Designing an antibody Fv against a helix-turn-helix protein

The binder covers a patch of a Bacillota helix-turn-helix protein formed by an early helix, the loop after it, and a helix near the C-terminus. This surface mixes aliphatic side chains with lysines and arginines.

Target sequence: MIQERKVHENVELIRVAKGVTKKYIADKLGLSLQGYRHIGNGAVSLDVERLKIIADALGEDVKIFFKSELTDEVINRINNSIHNK

Starting design: VH: QVQLVQSGAEVKKPGSSVKVSCKASGGSFNKLPVGWVRQAPGQGLEWVGSVAPVNGGTNYARKFQGRVTITADKSSNIAYMELTSLRFEDTAVYYCARPLLIIDTLLNKRPVIAMYVWGQGTTVTVSS VL: QSALTQPPSASGSPGQSVTISCTGTYNDDGYFGRFSWYQQHAGKVPKLMIFEYKLDRSGVPDRFSGSKSGNTASLTVSGLQAEDEADYYCSSSDEDGVTSVFGGGTKLTVL

Here is the predicted structure of the unmutated complex.
């Protein structure tokens, strides 16, 4: 059974893979660090306008965060470029 | 077969600055974070900071805040670490490193950055 | 801030197994990250050996394995060989996930 991840979970995977701090994202959203932590852990819902800002900050098309398969493809490209490409 | 090649050894006086370079070759550099780790003689590894080339964002260990600047030049595949107001205790080998993230859908969903590719190290000696 | 505690030294005879521990001393929200292990021979650069469990990477012998229980990670070297004599560092991430934290290191001596 393949289980789709939530959007905020896909955001956190890409953020870490690209080395971007939670503080940087919080600043882009006009939030405190704790404000972003609540979004990243799913305690506060992530609205579409904030997601667009996050996607721009991470240099990705917003669509990848809606589908775990697309998120995984980005991460695999990143890891493969380190490993052997 | 990504390689990281660092600039040569430096001897500096207290109060001066050093800028160490780290060039990536043999692979893609421009979207991946670069970390800096140092090791004083006879001591362990100590994380200094990192830069995310995607946005130029930096993250510094608290102990270095205000004295370190880490940058990345995506067009040349070179990252830099500059340390100012040098002290005797800054004598160390400075390494650049590229992290690896492994997707693991089991258990913990917490990503961990592990430093997979290491530069050869740059010895910085601070002496009067 | 997080700290990782390792024994300063460990030793074993060729063919024996040695286990090196790494314990986190701060873990306030369950954000304690997954462990990794680095090997460093004298005068050489560190080499990533283990990410909680054995990485599927060339150059890491099968006799190296990792495990974790709670906030304690263990690196086990079975069938100890002379070339295993080195310093070993555990590492984990800070709560943010993008900052590395290193243990103080363990000097492994092969008797």
């Amino acid at each position: 059974m393949i289980q789709e991840r939530k959007v905020h979970e896909n955001v956190e995977l890409i953020r870490v893979a690209k080395g971007v701090t939670k503080k940087y994202i919080a600043d882009k959203l006009g939030l405190s660090l704790q404000g972003y932590r609540h979004i990243g852990n799913g305690a506060v819902s992530l609205d579409v306008e904030r997601l667009k800002i996050i996607a721009d900050a991470l240099g990705e098309d917003v669509k990848i965060f809606f589908k775990s398969e697309l998120t995984d493809e980005v991460i695999n490209r990143i890891n493969n470029s380190i490993h052997n490409k | 077969q990504v390689q990281l090649v660092q600039s040569g050894a430096e001897v500096k006086k207290p109060g001066s600055s050093v800028k160490v370079s780290c060039k990536a070759s043999g692979g893609s550099f421009n979207k991946l974070p670069v970390g800096w780790v140092r090791q004083a003689p006879g001591q362990g590894l100590e994380w200094v900071g990192s830069v995310a080339p995607v946005n130029g964002g930096t993250n510094y260990a608290r102990k270095f805040q205000g004295r370190v600047t880490i940058t990345a030049d995506k067009s040349s595949n070179i990252a830099y670490m500059e340390l100012t107001s040098l002290r005797f205790e800054d004598t160390a080998v400075y390494y650049c490193a590229r992290p690896l993230l492994i997707i693991d859908t089991l258990l913990n969903k917490r990503p961990v950055i592990a430093m997979y590719v290491w530069g050869q190290g740059t010895t910085v000696t601070v002496s009067s | 801030q997080s700290a990782l505690t390792q024994p300063p030294s460990a030793s074993g005879s060729p063919g024996q197994s040695v286990t090196i521990s790494c314990t986190g001393t701060y873990n306030d929200d369950g954000y304690f990250g997954r462990f990794s292990w680095y090997q460093q021979h004298a005068g050489k650069v560190p080499k990533l050996m283990i990410f909680e469990y054995k990485l599927d990477r060339s150059g890491v012998p099968d006799r190296f394995s990792g495990s974790k229980s709670g906030n304690t990670a263990s690196l086990t070297v079975s069938g100890l060989q002379a070339e295993d004599e080195a310093d070993y560092y555990c590492s984990s991430s800070d709560e943010d996930g993008v900052t590395s934290v290193f243990g103080g290191g363990t000097k492994l001596t092969v008797l």

All structures and binding effects described here come from prediction, with nothing measured. Binder residues are marked HC (heavy chain) or LC (light chain), unmarked residues belong to the target, and numbering is sequential along each chain. Each trial is compared with the template, the best design up to that point.

Trial 1. Phenylalanine goes in place of HC Asn55, a CDR-H2 residue resting against Tyr24. The substitution is predicted to diminish binding. The ring reaches Lys18, Val20, Tyr24 and Ala57 through Gly59, but HC Ala52 loses Gly19. Its bulk may disturb the fit of the neighboring loop.

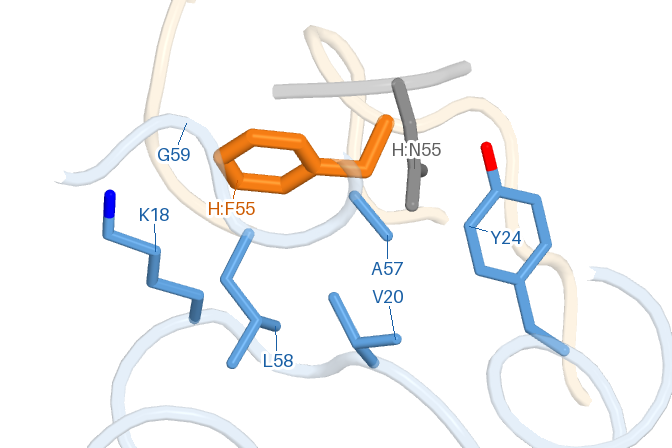
Phenylalanine in place of HC Asn55 near Tyr24 and Ala57 through Gly59, with the old side chain gray, the new one orange and target residues blue. The close-ups each come from a single predicted structure, whose polar contacts are dashed; a bond that most other predictions lack is treated as absent in the text.

Trial 2. LC Asp96 in CDR-L3 forms a salt bridge with Arg15, hydrogen-bonds to Arg15 and the Lys22 backbone, and touches Thr21. With tryptophan in its place, the modelled interface deteriorates sharply. The indole only grazes Arg15, Val16 and Lys22, probably because a large neutral ring cannot join this polar network.

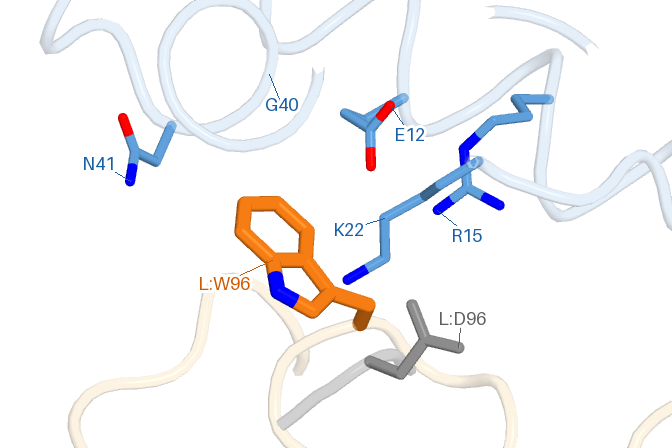
Tryptophan in place of LC Asp96 near Arg15 and Lys22, with the old binder superimposed on the new pose.

Trial 3. Phenylalanine goes in place of HC Leu32, which lies against Ile78 and Ile82 from CDR-H1. The calculation favors this, and it becomes the template. The ring merely brushes Ile78 and Ser81, so the benefit may be indirect: HC Asn55 and HC Arg98 gain hydrogen bonds to the backbones of Ala57 and Ile78, respectively, and HC Leu101 reaches Val16.

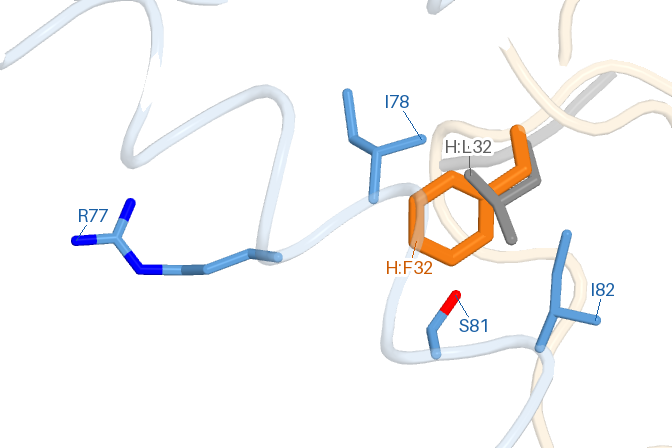
Phenylalanine in place of HC Leu32, with Ile78, Ser81 and Ile82.

Trial 4. Tyrosine is tried in place of LC Asp96, the partner of Arg15, Thr21 and Lys22. It is predicted to be highly damaging. The tyrosine touches Leu33 instead, and the salt bridge and hydrogen bonds disappear. Both aromatic results suggest that this basic patch suits a compact acid.

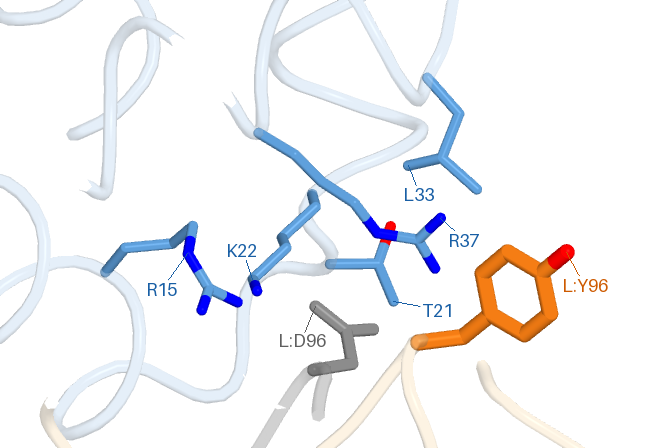
Tyrosine in place of LC Asp96, with Arg15, Lys22 and Leu33.

Trial 5. LC Ser58 in CDR-L2 has no lasting contact with the target. Asparagine in its place leaves predicted binding essentially unchanged, and the template stays. The amide finds no partner either, which likely explains the indifference.

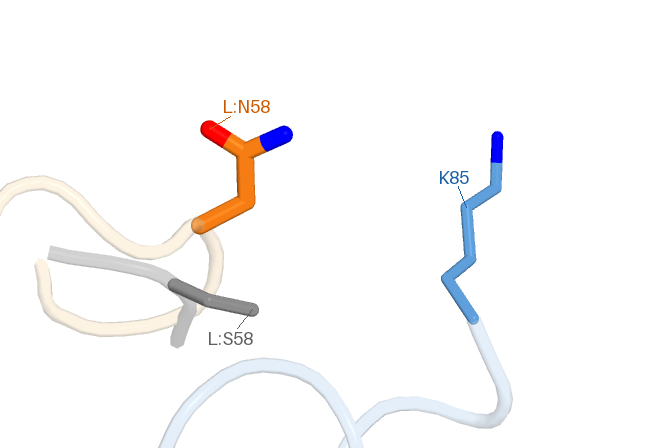
Asparagine in place of LC Ser58, shown with Lys85.

Trial 6. Leucine goes in place of HC Pro33, which sits against Lys18 and Gly19 where the early helix ends. The modelled interface deteriorates. Leucine keeps only Gly19, and HC Arg98 loses its hold on Ile78 and Ile82. Proline's compact, rigid ring may help position CDR-H1.

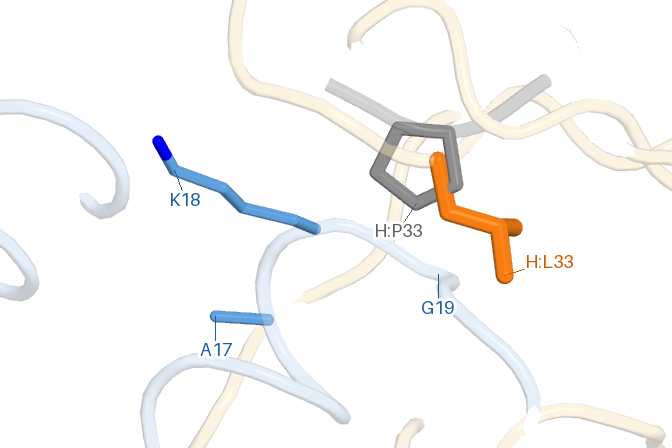
Leucine in place of HC Pro33, beside Lys18 and Gly19.

Trial 7. Isoleucine in place of HC Pro33 probes the same contact with Lys18 and Gly19. The calculation strongly disfavors it. Only Gly19 remains in contact, and the hydrogen bonds gained in trial 3 vanish. Branching next to the backbone may be especially awkward here.

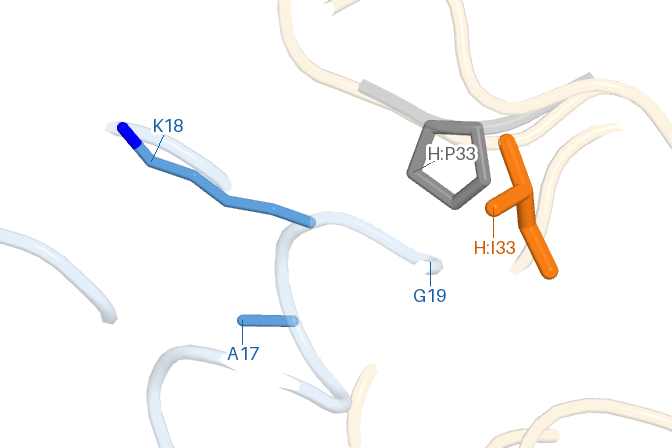
Isoleucine in place of HC Pro33, with Ala17, Lys18 and Gly19.

Trial 8. HC Tyr116 in CDR-H3 leans on Ile82 and His83. Aspartate in its place is predicted to diminish binding. It makes no steady contact, and HC Leu100 also loses Ile82. A short, charged group is presumably poor cover for this hydrophobic spot.

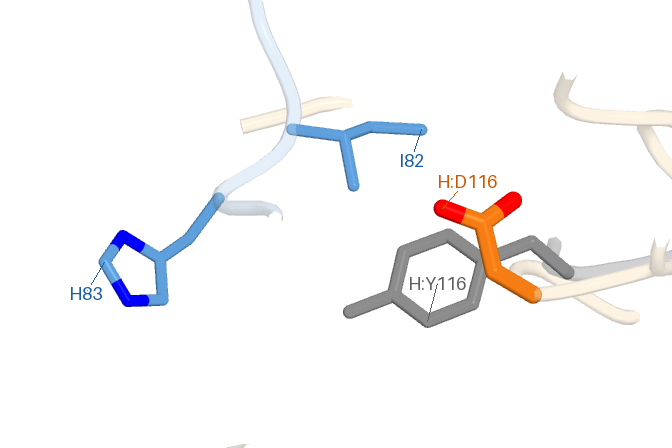
Aspartate in place of HC Tyr116, with Ile82 and His83.

Trial 9. Aspartate goes in place of HC Asn59, a CDR-H2 residue touching Thr21. This is disfavored by the calculation. The Thr21 contact persists, so the contacts do not explain the result; one possibility is the cost of partly burying an unpaired charge.

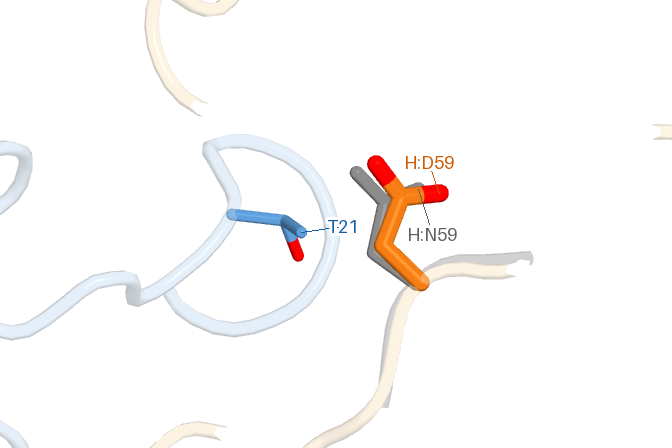
Aspartate in place of HC Asn59, next to Thr21.

Trial 10. HC Lys31 in CDR-H1 makes only glancing contact with Lys18. Glutamate in its place is predicted to boost binding and is carried forward with HC Phe32. It forms a salt bridge with Arg77 and touches Ile78. The new pairing apparently outweighs any repulsion from nearby Glu60.

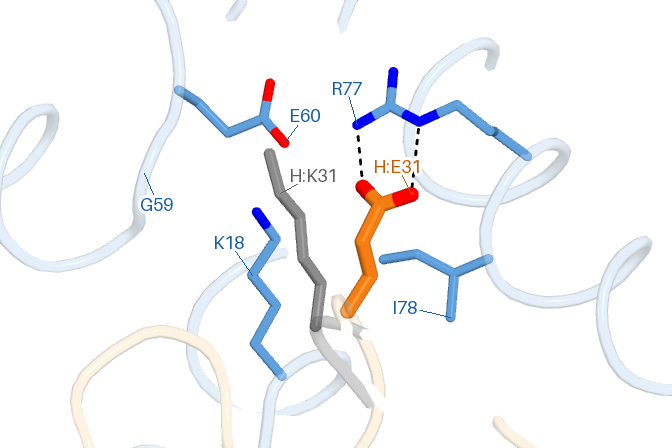
Glutamate in place of HC Lys31, among Lys18, Glu60, Arg77 and Ile78.

Trial 11. Isoleucine in place of HC Pro33, still against Lys18 and Gly19, is now tested on the updated template. Predicted binding falls steeply. Lys18 is lost again, and although HC Phe32 settles against Ile78, HC Arg98 and HC Leu100 both leave Ile82. The proline seems to support contacts beyond its own.

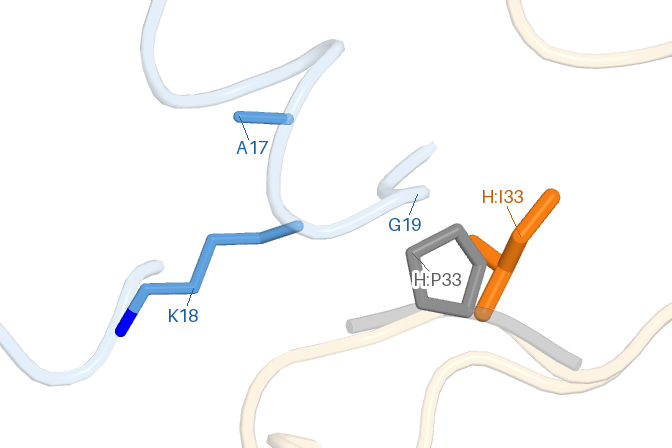
Isoleucine in place of HC Pro33, near Lys18 and Gly19.

Trial 12. HC Asn55 now touches Tyr24 and hydrogen-bonds to the Ala57 backbone. Phenylalanine in its place is predicted to be damaging. The ring meets Ala57, Leu58 and Gly59, but its side chain cannot donate that bond, and LC Asp96 loses its salt bridge to Arg15. As in trial 1, bulk here may shift the rest of the binder.

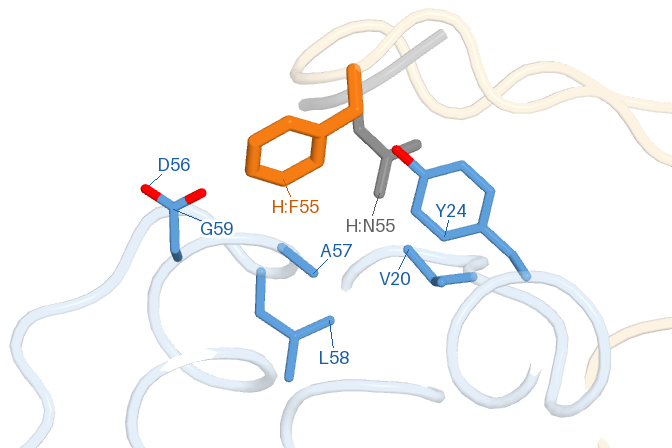
Phenylalanine in place of HC Asn55, with Tyr24, Ala57, Leu58 and Gly59.

Trial 13. Phenylalanine goes in place of HC Tyr116, removing the hydroxyl from the ring that touches Ile82 and His83. The substitution is predicted to be tolerated, with no clear gain, so tyrosine stays. Ile82 remains covered while His83 is lost. Together with trial 8, this suggests that the ring matters more than the hydroxyl.

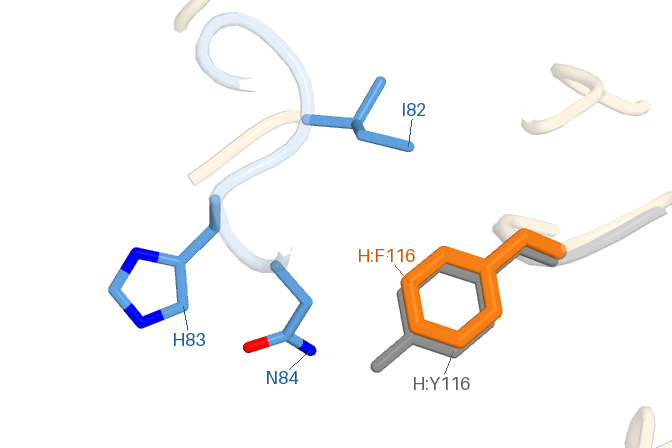
Phenylalanine in place of HC Tyr116, with Ile82, His83 and Asn84.

Trial 14. LC Tyr31 in CDR-L1 has no persistent target contact. With aspartate in its place, the modelled interface is about as good as before, and the template is kept. The acid also stays unengaged, so negative charge seems of little use without a partner within reach.

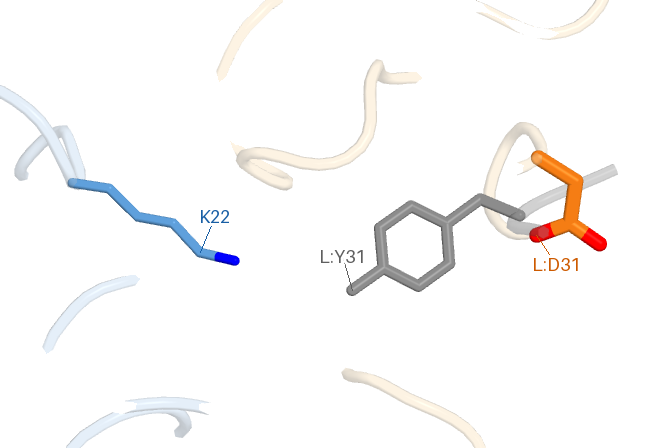
Aspartate in place of LC Tyr31, shown with Lys22.

Trial 15. Methionine goes in place of HC Leu100, which contacts Asn79 and Ile82 from CDR-H3. The calculation disfavors it. Methionine retains Asn79 but loses Ile82, suggesting that branched leucine fills this space better than a flexible, unbranched chain.

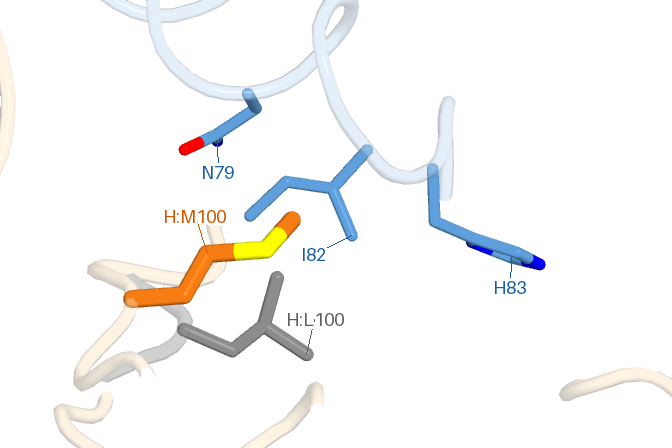
Methionine in place of HC Leu100, with Asn79 and Ile82.

Trial 16. HC Ala52 in CDR-H2 lies against Val20. Isoleucine in its place is predicted to diminish binding greatly. It touches Gly19 instead, HC Asn55 loses its bond to Ala57, and HC Asn59 and LC Val98 both leave Thr21. The larger side chain probably pushes the target's loop away.

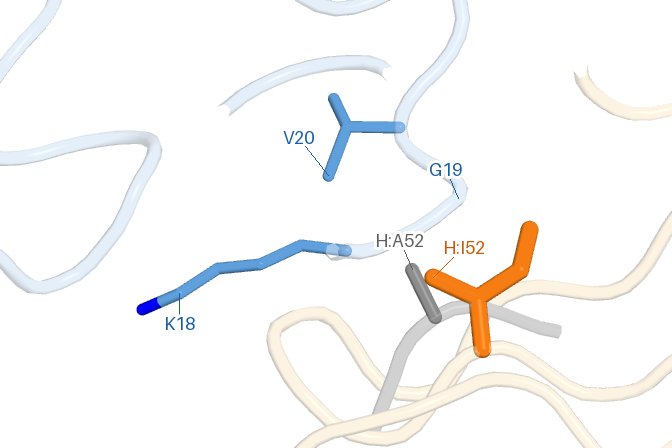
Isoleucine in place of HC Ala52, beside Gly19 and Val20.

Trial 17. Leucine goes in place of LC Val98, which nestles against Val16, Gly19 and Thr21 from CDR-L3. The modelled interface deteriorates. Leucine keeps only Gly19, and LC Asp96 loses its snug contact with Lys22. The longer side chain likely fits this turn less well.

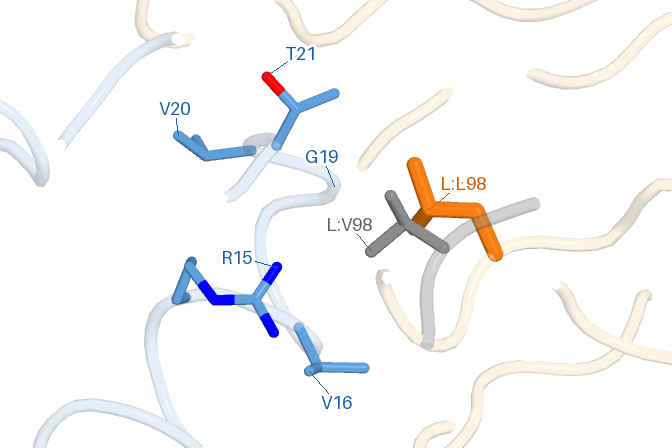
Leucine in place of LC Val98, with Val16, Gly19 and Thr21.

Trial 18. Tyrosine is tried in place of HC Ala52, the neighbor of Val20. It is predicted to be severely damaging. Tyrosine keeps Val20 and hydrogen-bonds to Lys18 and the Leu58 backbone, but the LC Asp96 salt bridge to Arg15 breaks and HC Ile103 leaves Ile75. As with isoleucine, extra volume appears to cost contacts elsewhere.

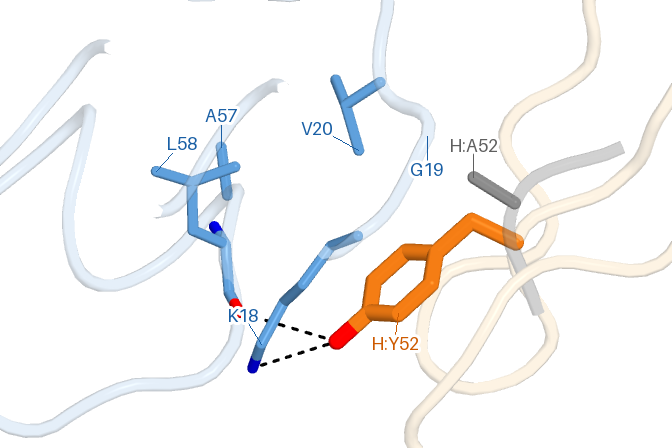
Tyrosine in place of HC Ala52, with Lys18, Val20 and Leu58.

The best design is the template from trial 10, with phenylalanine in place of HC Leu32 and glutamate in place of HC Lys31. The calculation favors it by a wide margin over the start and models its interface with confidence.

Final design: VH: QVQLVQSGAEVKKPGSSVKVSCKASGGSFNEFPVGWVRQAPGQGLEWVGSVAPVNGGTNYARKFQGRVTITADKSSNIAYMELTSLRFEDTAVYYCARPLLIIDTLLNKRPVIAMYVWGQGTTVTVSS VL: QSALTQPPSASGSPGQSVTISCTGTYNDDGYFGRFSWYQQHAGKVPKLMIFEYKLDRSGVPDRFSGSKSGNTASLTVSGLQAEDEADYYCSSSDEDGVTSVFGGGTKLTVL

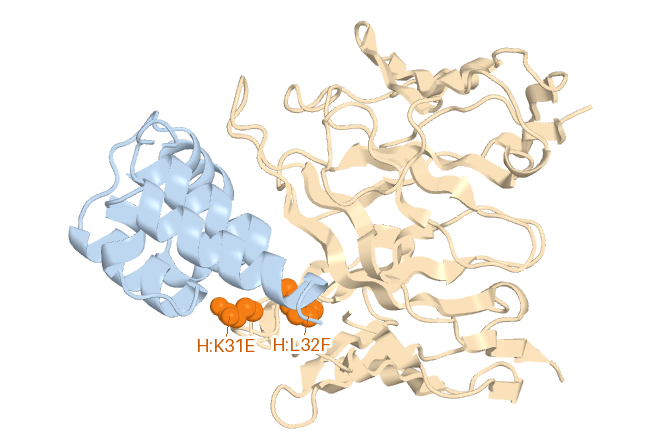
The final complex, with the target pale blue, the binder pale orange and side chains that differ from the start as orange spheres.

For this target, the predictions favor acids placed directly against basic residues: LC Asp96 at Arg15 and HC Glu31 at Arg77. LC Glu95 similarly pairs with Lys22 and Arg37, though it is never varied. Also unvaried are HC Leu101, HC Ile103 and HC Pro111, which together cover Leu13, Val16, Ala17 and Ile75.

Around Ile78 and Ile82, the predictions favor hydrophobic side chains: phenylalanine at HC 32, leucine at HC 100, and tyrosine or phenylalanine at HC 116. From Lys18 to Tyr24, they favor compact residues: HC Pro33, HC Ala52, LC Val98 and the asparagines at HC 55 and HC 59. They argue against added bulk along that stretch, aromatic rings at LC 96, and aspartate at HC 59 or HC 116, since even a residue that gains contacts of its own can cost the binder its fit elsewhere.